Scientist: The target is the bacterial manganese transport regulator: MEKLSFSLEDYIEEIYNQVLKNGQAKVTAIADALGVRKASVTGALNVLSEKKLINYAPYSPITLTAQGEKIAKEVLKKHENLAEFFVEVLNIPCDEALEIACKMEHIVSDKLFDNMVKLTEYVKSSQTDLKKIF

The starting antibody Fv is: VH: QVQLVQSGAEVKKPGASVKVSCKAFGYSFIRYVIHWVRQAPGQGLEWVGWIIIMSGISNYAQKFQGRVTMTRDTSISTAYMELSRLRSDDTAVYYCARTLDESDVFSPLLYWGQGTMVTVSS VL: DIQMTQSPSSVSASVGDRVTIACRASQSVNDRLNWYQQRPGKAPQLLIYAASTLNSGVPSRFSGSGSGTDFTLTINSLQPEDFATYYCQQSYTVWTTFGGGTKLEIK

Predicted structure:
């Protein structure tokens, strides 16, 4: 499975979320969601299309290929694993947890990430109520 | 054991709103998608919409656009469906259902709540 | 929206019989077709997903087949607990839809 750069991962995840929400993605909506210029979006879409991860053509809706959907789901799962640590262990609201997780993923080492996932699973399985600590 | 427990039956007048709750037990609530499906008396299943619990992203069947809102409160592991401007043909049992797979709106519906009867009558 | 058409709308059968139920989609849904069983007064239960994969705990007398637009649920050697209503569902698009249902009644 080809590994994407961090910025391309952010783009394919956003495309996936918009396809889920609206049935398609649009350049302006992607630019707004990621806080980038339309030219940067167009550049990323060309690369993702060349990799056969999206369906991208002039005047047509942007959608994912089967392979693109698979990669988008894998990227989303990594962000959700990190966000779950913030929610379940640290009692952080979901929307804040997901936003922070997406920003932190790029700097968290593999070992730190693995240990966060393990601790989250321990807390979930132990039925420990940590909310009273916070 | 995974369980979805819904709020009790509601009787409403036309033009009112109803908010049905669905409390999750026995699994990581934020990891899954919740669908809402309704069934009018003697009729088949009709999909209303879904919500991805972690992100809050939702989508609705066209006939409910503008009248339905799906939300959640992750602090109490509860999903909500609110249907406004009720009319008599909204009389149905409303089910919440959790997907088989995590974070996949295309996943089949594995666990179902017991259903909430909403009756809309003058 | 993708329309899901089930046939027949009802069927009468005896314990021990073999029954088939058809589901047709108005356009291809590949293998993203699921089957549910609903007993009177109860919530639906997942039987089959991905056209042919049995859900955990579902008896082997149930089977699913098909792809694209034409799908079949088969029940071999009906048991008393199988008399219920059966629904197909496409989960290929973000706007999932159910078939109209097939009621299986005891003869």
């Amino acid at each position: 499975m080809e590994k994407l750069s961090f910025s391309l991962e952010d783009y394919i995840e956003e495309i996936y979320n918009q396809v889920l929400k609206n049935g398609q993605a649009k350049v302006t909506a992607i630019a707004d969601a990621l806080g980038v210029r339309k030219a940067s979006v167009t550049g990323a879409l060309n690369v993702l299309s060349e990799k056969k991860l999206i369906n991208y053509a002039p005047y047509s809706p942007i959608t994912l290929t089967a392979q693109g959907e698979k990669i988008a789901k894998e990227v989303l799962k990594k962000h959700e694993n990190l966000a779950e640590f913030f929610v379940e262990v640290l009692n952080i609201p979901c929307d804040e947890a997901l936003e922070i997780a997406c920003k932190m993923e790029h700097i968290v080492s593999d070992k730190l990430f693995d240990n966060m996932v393990k601790l989250t699973e321990y807390v979930k399985s132990s039925q420990t109520d940590l909310k009273k600590i916070f | 054991q995974v369980q979805l427990v819904q709020s009790g039956a509601e009787v409403k007048k036309p033009g009112a709103s109803v908010k049905v709750s669905c409390k999750a037990f026995g699994y990581s609530f934020i990891r899954y998608v919740i669908h809402w499906v309704r069934q009018a008396p003697g009729q088949g299943l009709e999909w209303v919409g879904w919500i991805i619990i972690m992100s809050g992203i939702s989508n609705y069947a066209q006939k409910f656009q503008g009248r339905v809102t799906m939300t959640r409160d992750t602090s109490i592991s509860t999903a909500y469906m609110e249907l406004s401007r009720l009319r008599s043909d909204d009389t149905a049992v409303y089910y919440c259902a959790r997907t088989l797979d995590e974070s996949d709106v295309f996943s089949p519906l594995l666990y179902w709540g017991q259903g909430t009867m909403v009756t809309v009558s003058s | 929206d993708i329309q899901m058409t089930q046939s027949p709308s009802s069927v009468s059968a005896s314990v021990g019989d073999r029954v088939t139920i058809a589901c047709r989609a108005s356009q291809s849904v590949n293998d993203r077709l699921n089957w549910y069983q609903q007993r009177p007064g109860k919530a639906p239960q997942l039987l089959i997903y991905a056209a042919s994969t049995l859900n955990s705990g579902v008896p082997s007398r149930f089977s699913g087949s098909g792809s694209g637009t034409d799908f079949t649920l088969t029940i071999n050697s009906l048991q008393p607990e199988d008399f219920a209503t059966y629904y197909c569902q496409q989960s290929y698009t973000v706007w999932t839809t159910f078939g109209g249902g097939t009621k299986l009644e005891i003869k």

All structures and effects on binding here are a prediction model's presumably reasonable guesses, not measurements.

The first round is H:R31→M, numbering each chain sequentially, with H: for heavy, L: for light and no prefix for the target. What happens?

Colleague: H:R31, in CDR-H1, lies against E80, hydrogen-bonds to N81 and forms a salt bridge with E84. Replacing it is predicted to improve binding, so H:M31 enters the baseline. Methionine rests on E80 and E84 without those polar bonds, while H:S28 gains a hydrogen bond to E88. That may compensate, but the contacts don't fully explain the gain.

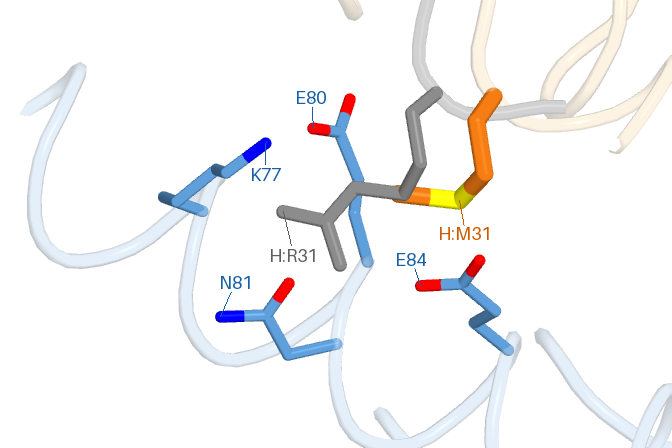
H:R31→M beside E80, N81 and E84, with the old side chain gray, the new one orange and target residues blue. Only one of the repeated predictions is pictured each time, with dashes for its possible hydrogen bonds; some don't hold up in repeat predictions, and the text doesn't count them.

Scientist: What about H:M31→R together with H:S55→D?

Colleague: H:M31 contacts E80 and E84, and H:S55 in CDR-H2 just grazes L98. The pair underperforms badly in silico. Arginine recovers its bonds to N81 and E84, H:S28 loses E88, and aspartate still only brushes L98. An extra negative charge near an acidic surface may add to the cost of undoing the previous substitution.

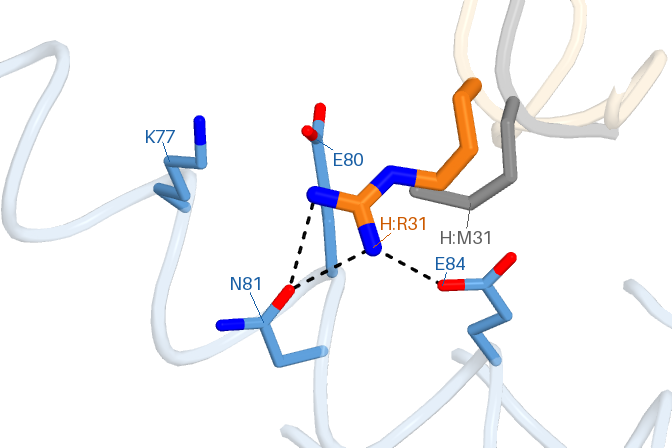
H:M31→R with target residues K77, E80, N81 and E84.

Scientist: How do H:S28→H and H:M31→Y fare?

Colleague: In CDR-H1, H:S28 hydrogen-bonds to E84 and E88, while H:M31 sits on E80 and E84. Changing both is expected to reduce affinity sharply, so the baseline stands. There is no reliable pose to read contacts from. Two rings may crowd this helix, but that is conjecture.

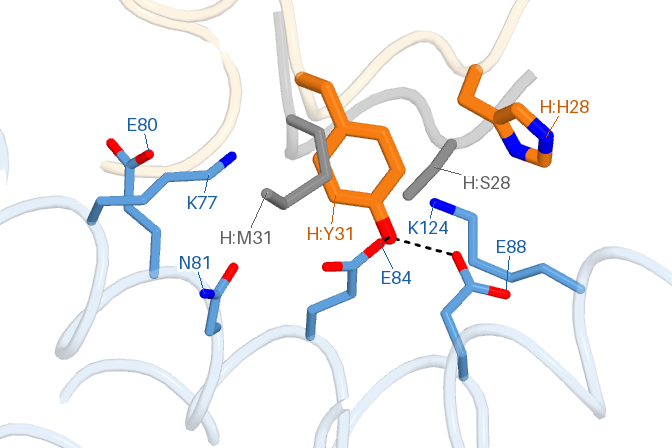
H:S28→H and H:M31→Y near E80, N81, E84 and E88.

Scientist: And H:S28→I with H:M54→W?

Colleague: The serine has those same two hydrogen bonds, and H:M54 in CDR-H2 nestles against E80, A83 and L98. This variant is far inferior by the score, and its placement on the target is also uncertain. Isoleucine has no hydroxyl to offer the glutamates, and tryptophan may be too bulky for methionine's spot. Either could be responsible.

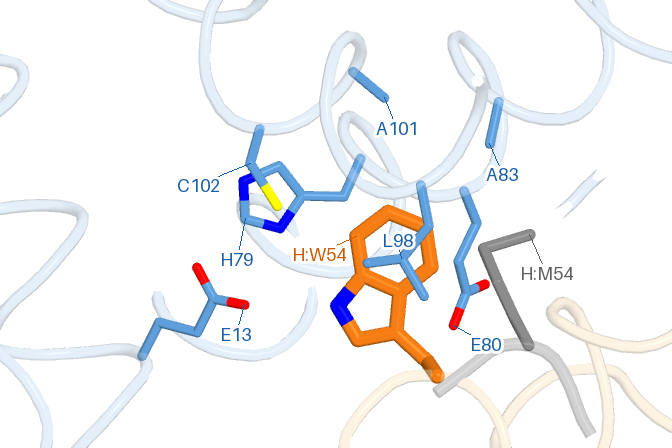
H:M54→W among H79, E80, A83 and L98.

Scientist: On the light chain, what does L:V94→K do?

Colleague: L:V94, in CDR-L3, makes a nonpolar contact with the target's L20. Lysine is predicted to impair binding and isn't kept. It still touches L20 and adds hydrogen bonds to the backbone of V19 and L20, but H:F106 loses its contact with that leucine. The new bonds probably don't repay the disturbed packing and the cost of bringing a charge into a hydrophobic cluster.

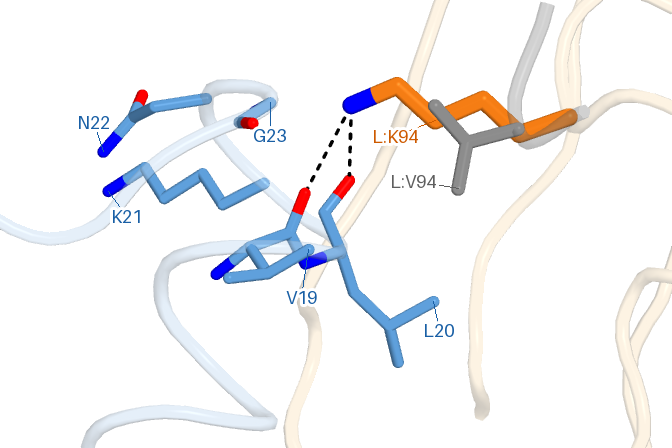
L:V94→K alongside the target stretch from V19 to G23.

Scientist: What comes of H:I30→S plus H:I52→W?

Colleague: H:I30 in CDR-H1 leans on V87 and C94, whereas H:I52 in CDR-H2 hardly reaches L20. Together the substitutions are expected to hurt, leaving the baseline unchanged. Tryptophan spreads over L20, L76 and E80 and hydrogen-bonds to E80, but serine only skims V87, E88 and C94. The lost hydrophobic contact may outweigh the additions, though the two effects aren't separated.

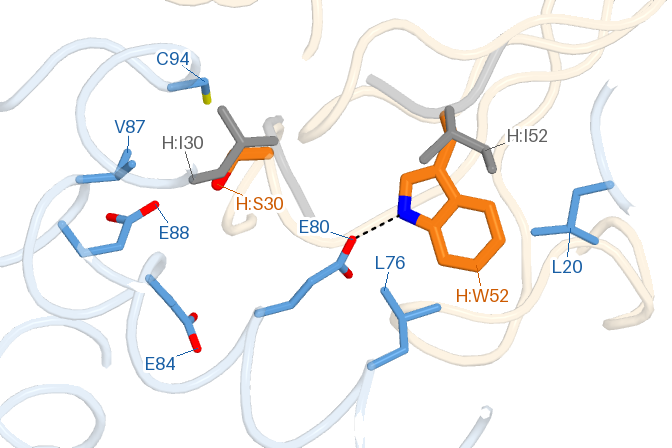
H:I30→S and H:I52→W with L20, L76, E80, V87 and C94.

Scientist: Next come the CDR-H2 neighbours, H:S58→W and H:N59→D.

Colleague: H:S58 has only a glancing contact with K21, while H:N59 hydrogen-bonds to the backbone of L20 and K21. The combination is predicted to impair binding severely. Both new residues scarcely meet K21, and the backbone bonds disappear. Asparagine's amide can donate hydrogen bonds to carbonyls and aspartate cannot, which is a plausible cause, although the tryptophan may contribute.

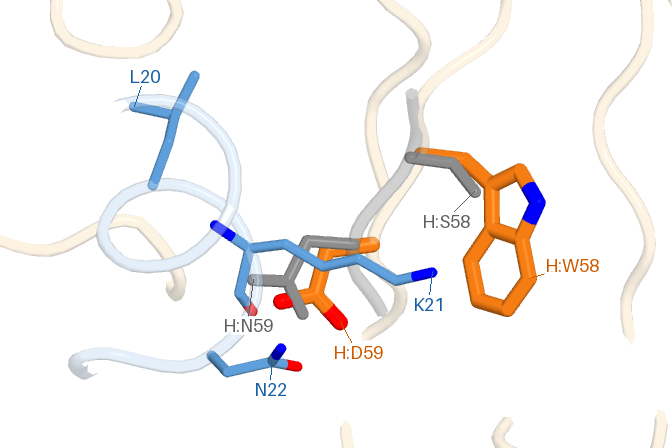
H:S58→W and H:N59→D next to L20, K21 and N22.

Scientist: How does H:M31→R do when paired with H:E102→F?

Colleague: H:M31 still rests on E80 and E84. H:E102, in CDR-H3, forms a salt bridge with K77 but also sits near the like-charged E84. This pair outperforms the baseline in silico, and both substitutions carry forward. Arginine now makes salt bridges with E80 and E84 and a hydrogen bond to N81, while phenylalanine has no lasting target contact. Elsewhere, H:D104 pairs with K73, H:I30 reaches E84 and H:F106 meets E69. The earlier arginine variants both had H:E102, so removing that acid plausibly eases repulsion and lets arginine serve the acidic patch better.

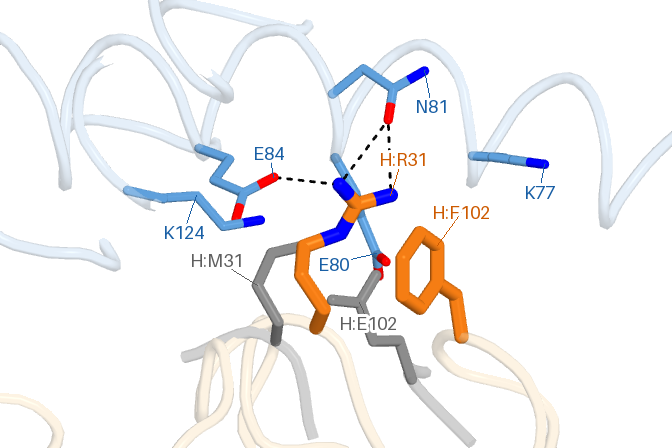
H:M31→R and H:E102→F near K77, E80, N81 and E84.

Scientist: What about H:I52→M and H:I57→M in CDR-H2?

Colleague: H:I52 is barely within reach of L20, and H:I57 lies against N17 and K21. The two methionines are expected to enhance affinity and join the baseline. Both settle onto L20, with H:M57 retaining N17. H:F106 also picks up Y16, and L:W95 contacts N22 and G23. Flexible, unbranched side chains probably fit around the leucine more closely, though neither can be credited alone.

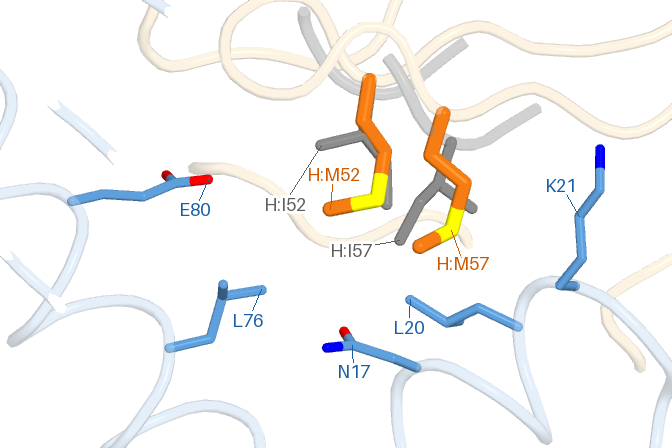
H:I52→M and H:I57→M around N17, L20 and K21.

Scientist: And H:S58→K by itself?

Colleague: In this baseline, H:S58 hydrogen-bonds to K21 through its backbone. Lysine is about level by the score, so serine stays. The lysine makes no consistent target contact, while H:M54 gains C94 and H:M57 gains K21. Those may offset the lost bond, or the position may simply matter little.

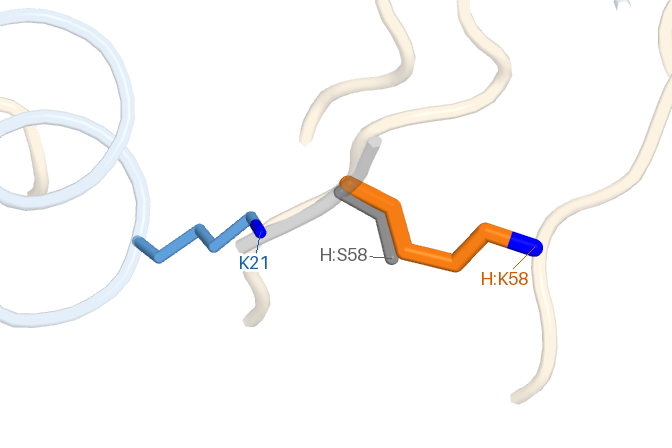
H:S58→K beside target residue K21.

Scientist: What follows from H:N59→A with H:F106→Y?

Colleague: H:N59 holds the backbone of L20 and K21, and H:F106 in CDR-H3 touches Y16, L20 and E69. The variant underperforms in silico and is set aside. Alanine loses the hydrogen bonds and only brushes L20, while tyrosine keeps L20 and E69 but gives up Y16. This again suggests that the asparagine's amide matters, although the added hydroxyl could also carry a cost.

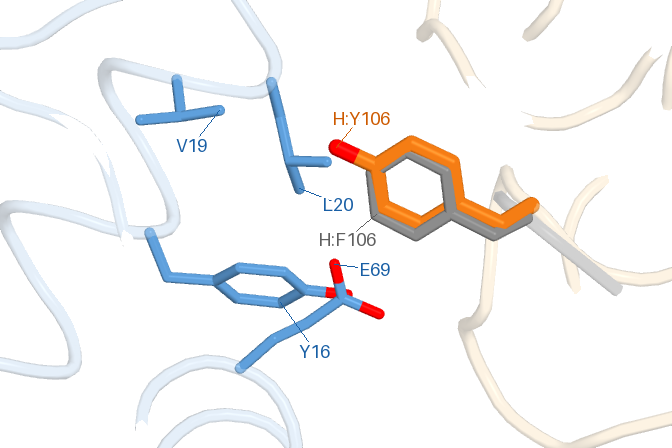
H:F106→Y with Y16, V19, L20 and E69.

Scientist: How about H:R31→K and H:W50→Y?

Colleague: H:R31 engages E80, N81 and E84, and H:W50 in CDR-H2 presses against L20. These substitutions are expected to hurt greatly, and no dependable pose emerges. Lysine keeps the charge but lacks arginine's broad hydrogen-bonding group, and tyrosine offers less surface than tryptophan, so both patches might weaken at once.

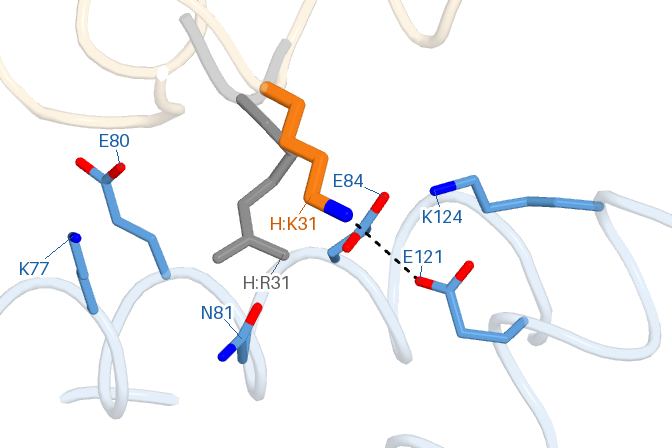
H:R31→K in the vicinity of E80, N81 and E84.

Scientist: What happens with H:M54→W and L:W95→T?

Colleague: H:M54 fits against E80, A83 and L98, while L:W95 in CDR-L3 covers N22 and G23. By the score, the result is far inferior to the baseline. The new tryptophan touches L76, H79, E80 and L98, but threonine finds no stable contact. H:M52 also loses L20, H:N59 its bond to K21, and H:F106 its contact with Y16. Removing one large ring and inserting another elsewhere may loosen the whole grip around L20.

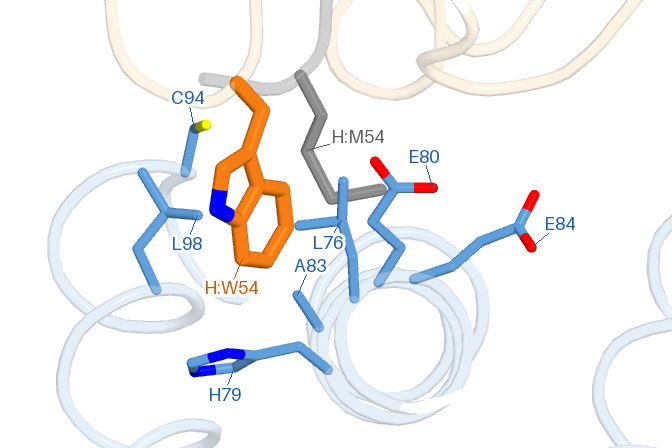
H:M54→W among L76, H79, E80, A83 and L98.

Scientist: And in CDR-H3, H:S103→Y with H:D104→W?

Colleague: H:S103 hydrogen-bonds to E80, and H:D104 forms a salt bridge with K73. The aromatic pair is expected to reduce affinity greatly. Tyrosine makes hydrogen bonds with Y16 and E80, and tryptophan lies across Y16, E69, A72, K73 and L76. However, the K73 salt bridge is gone, and H:R31 loses its packing against E80 and N81, pairing with E121 near the positive K124. The added bulk seems to disrupt well-matched polar contacts.

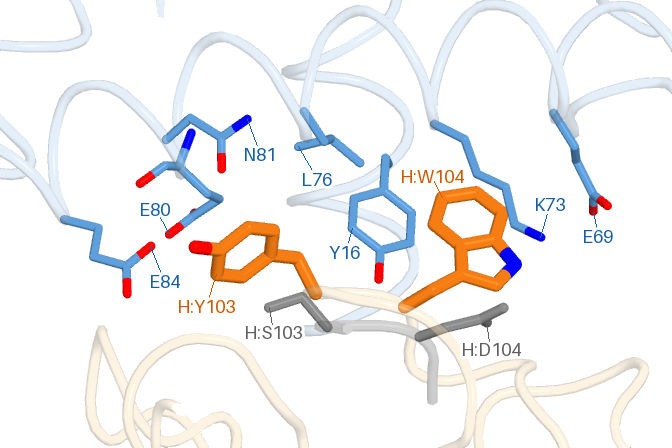
H:S103→Y and H:D104→W with Y16, E69, K73, L76 and E80.

Scientist: Which design comes out best overall?

Colleague: The one carrying H:I52→M, H:I57→M and H:E102→F, with H:R31 as in the start. It is predicted to bind far better than the starting antibody, and its interface is modelled with confidence.

Its sequence is: VH: QVQLVQSGAEVKKPGASVKVSCKAFGYSFIRYVIHWVRQAPGQGLEWVGWIMIMSGMSNYAQKFQGRVTMTRDTSISTAYMELSRLRSDDTAVYYCARTLDFSDVFSPLLYWGQGTMVTVSS VL: DIQMTQSPSSVSASVGDRVTIACRASQSVNDRLNWYQQRPGKAPQLLIYAASTLNSGVPSRFSGSGSGTDFTLTINSLQPEDFATYYCQQSYTVWTTFGGGTKLEIK

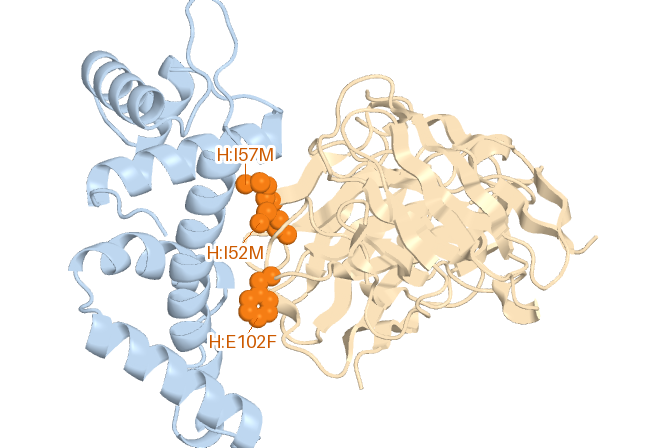
The whole final complex, with the target pale blue, the binder pale orange and side chains that differ from the start as orange spheres.

Scientist: So what does this target want from a binder?

Colleague: The predictions favor a hydrophobic collar around L20, built from H:W50, H:V105, H:F106, L:V94 and the flexible H:M52 and H:M57. Beside it, they favor the amide of H:N59 bonding to the target backbone and the broad ring of L:W95 over N22 and G23.

Along the acidic helix, they favor H:R31 bridging E80 and E84, provided the glutamate at H:102 gives way to an uncharged residue, here phenylalanine. Small hydroxyl side chains appear to suit H:28 and H:103, and nonpolar ones suit H:30, against V87 and C94, and H:54, against A83 and L98. H:D104 and L:R32 supply opposite charges for K73 and E69.

They disfavor lysine at L:94, along with combinations that bring in more acid through CDR-H2, strip away backbone hydrogen bonds or put large rings where smaller residues already fit. Most of those warnings rest on paired substitutions, so the blame on any one position is tentative. Extra contacts tend not to improve predicted binding when they displace well-matched ones.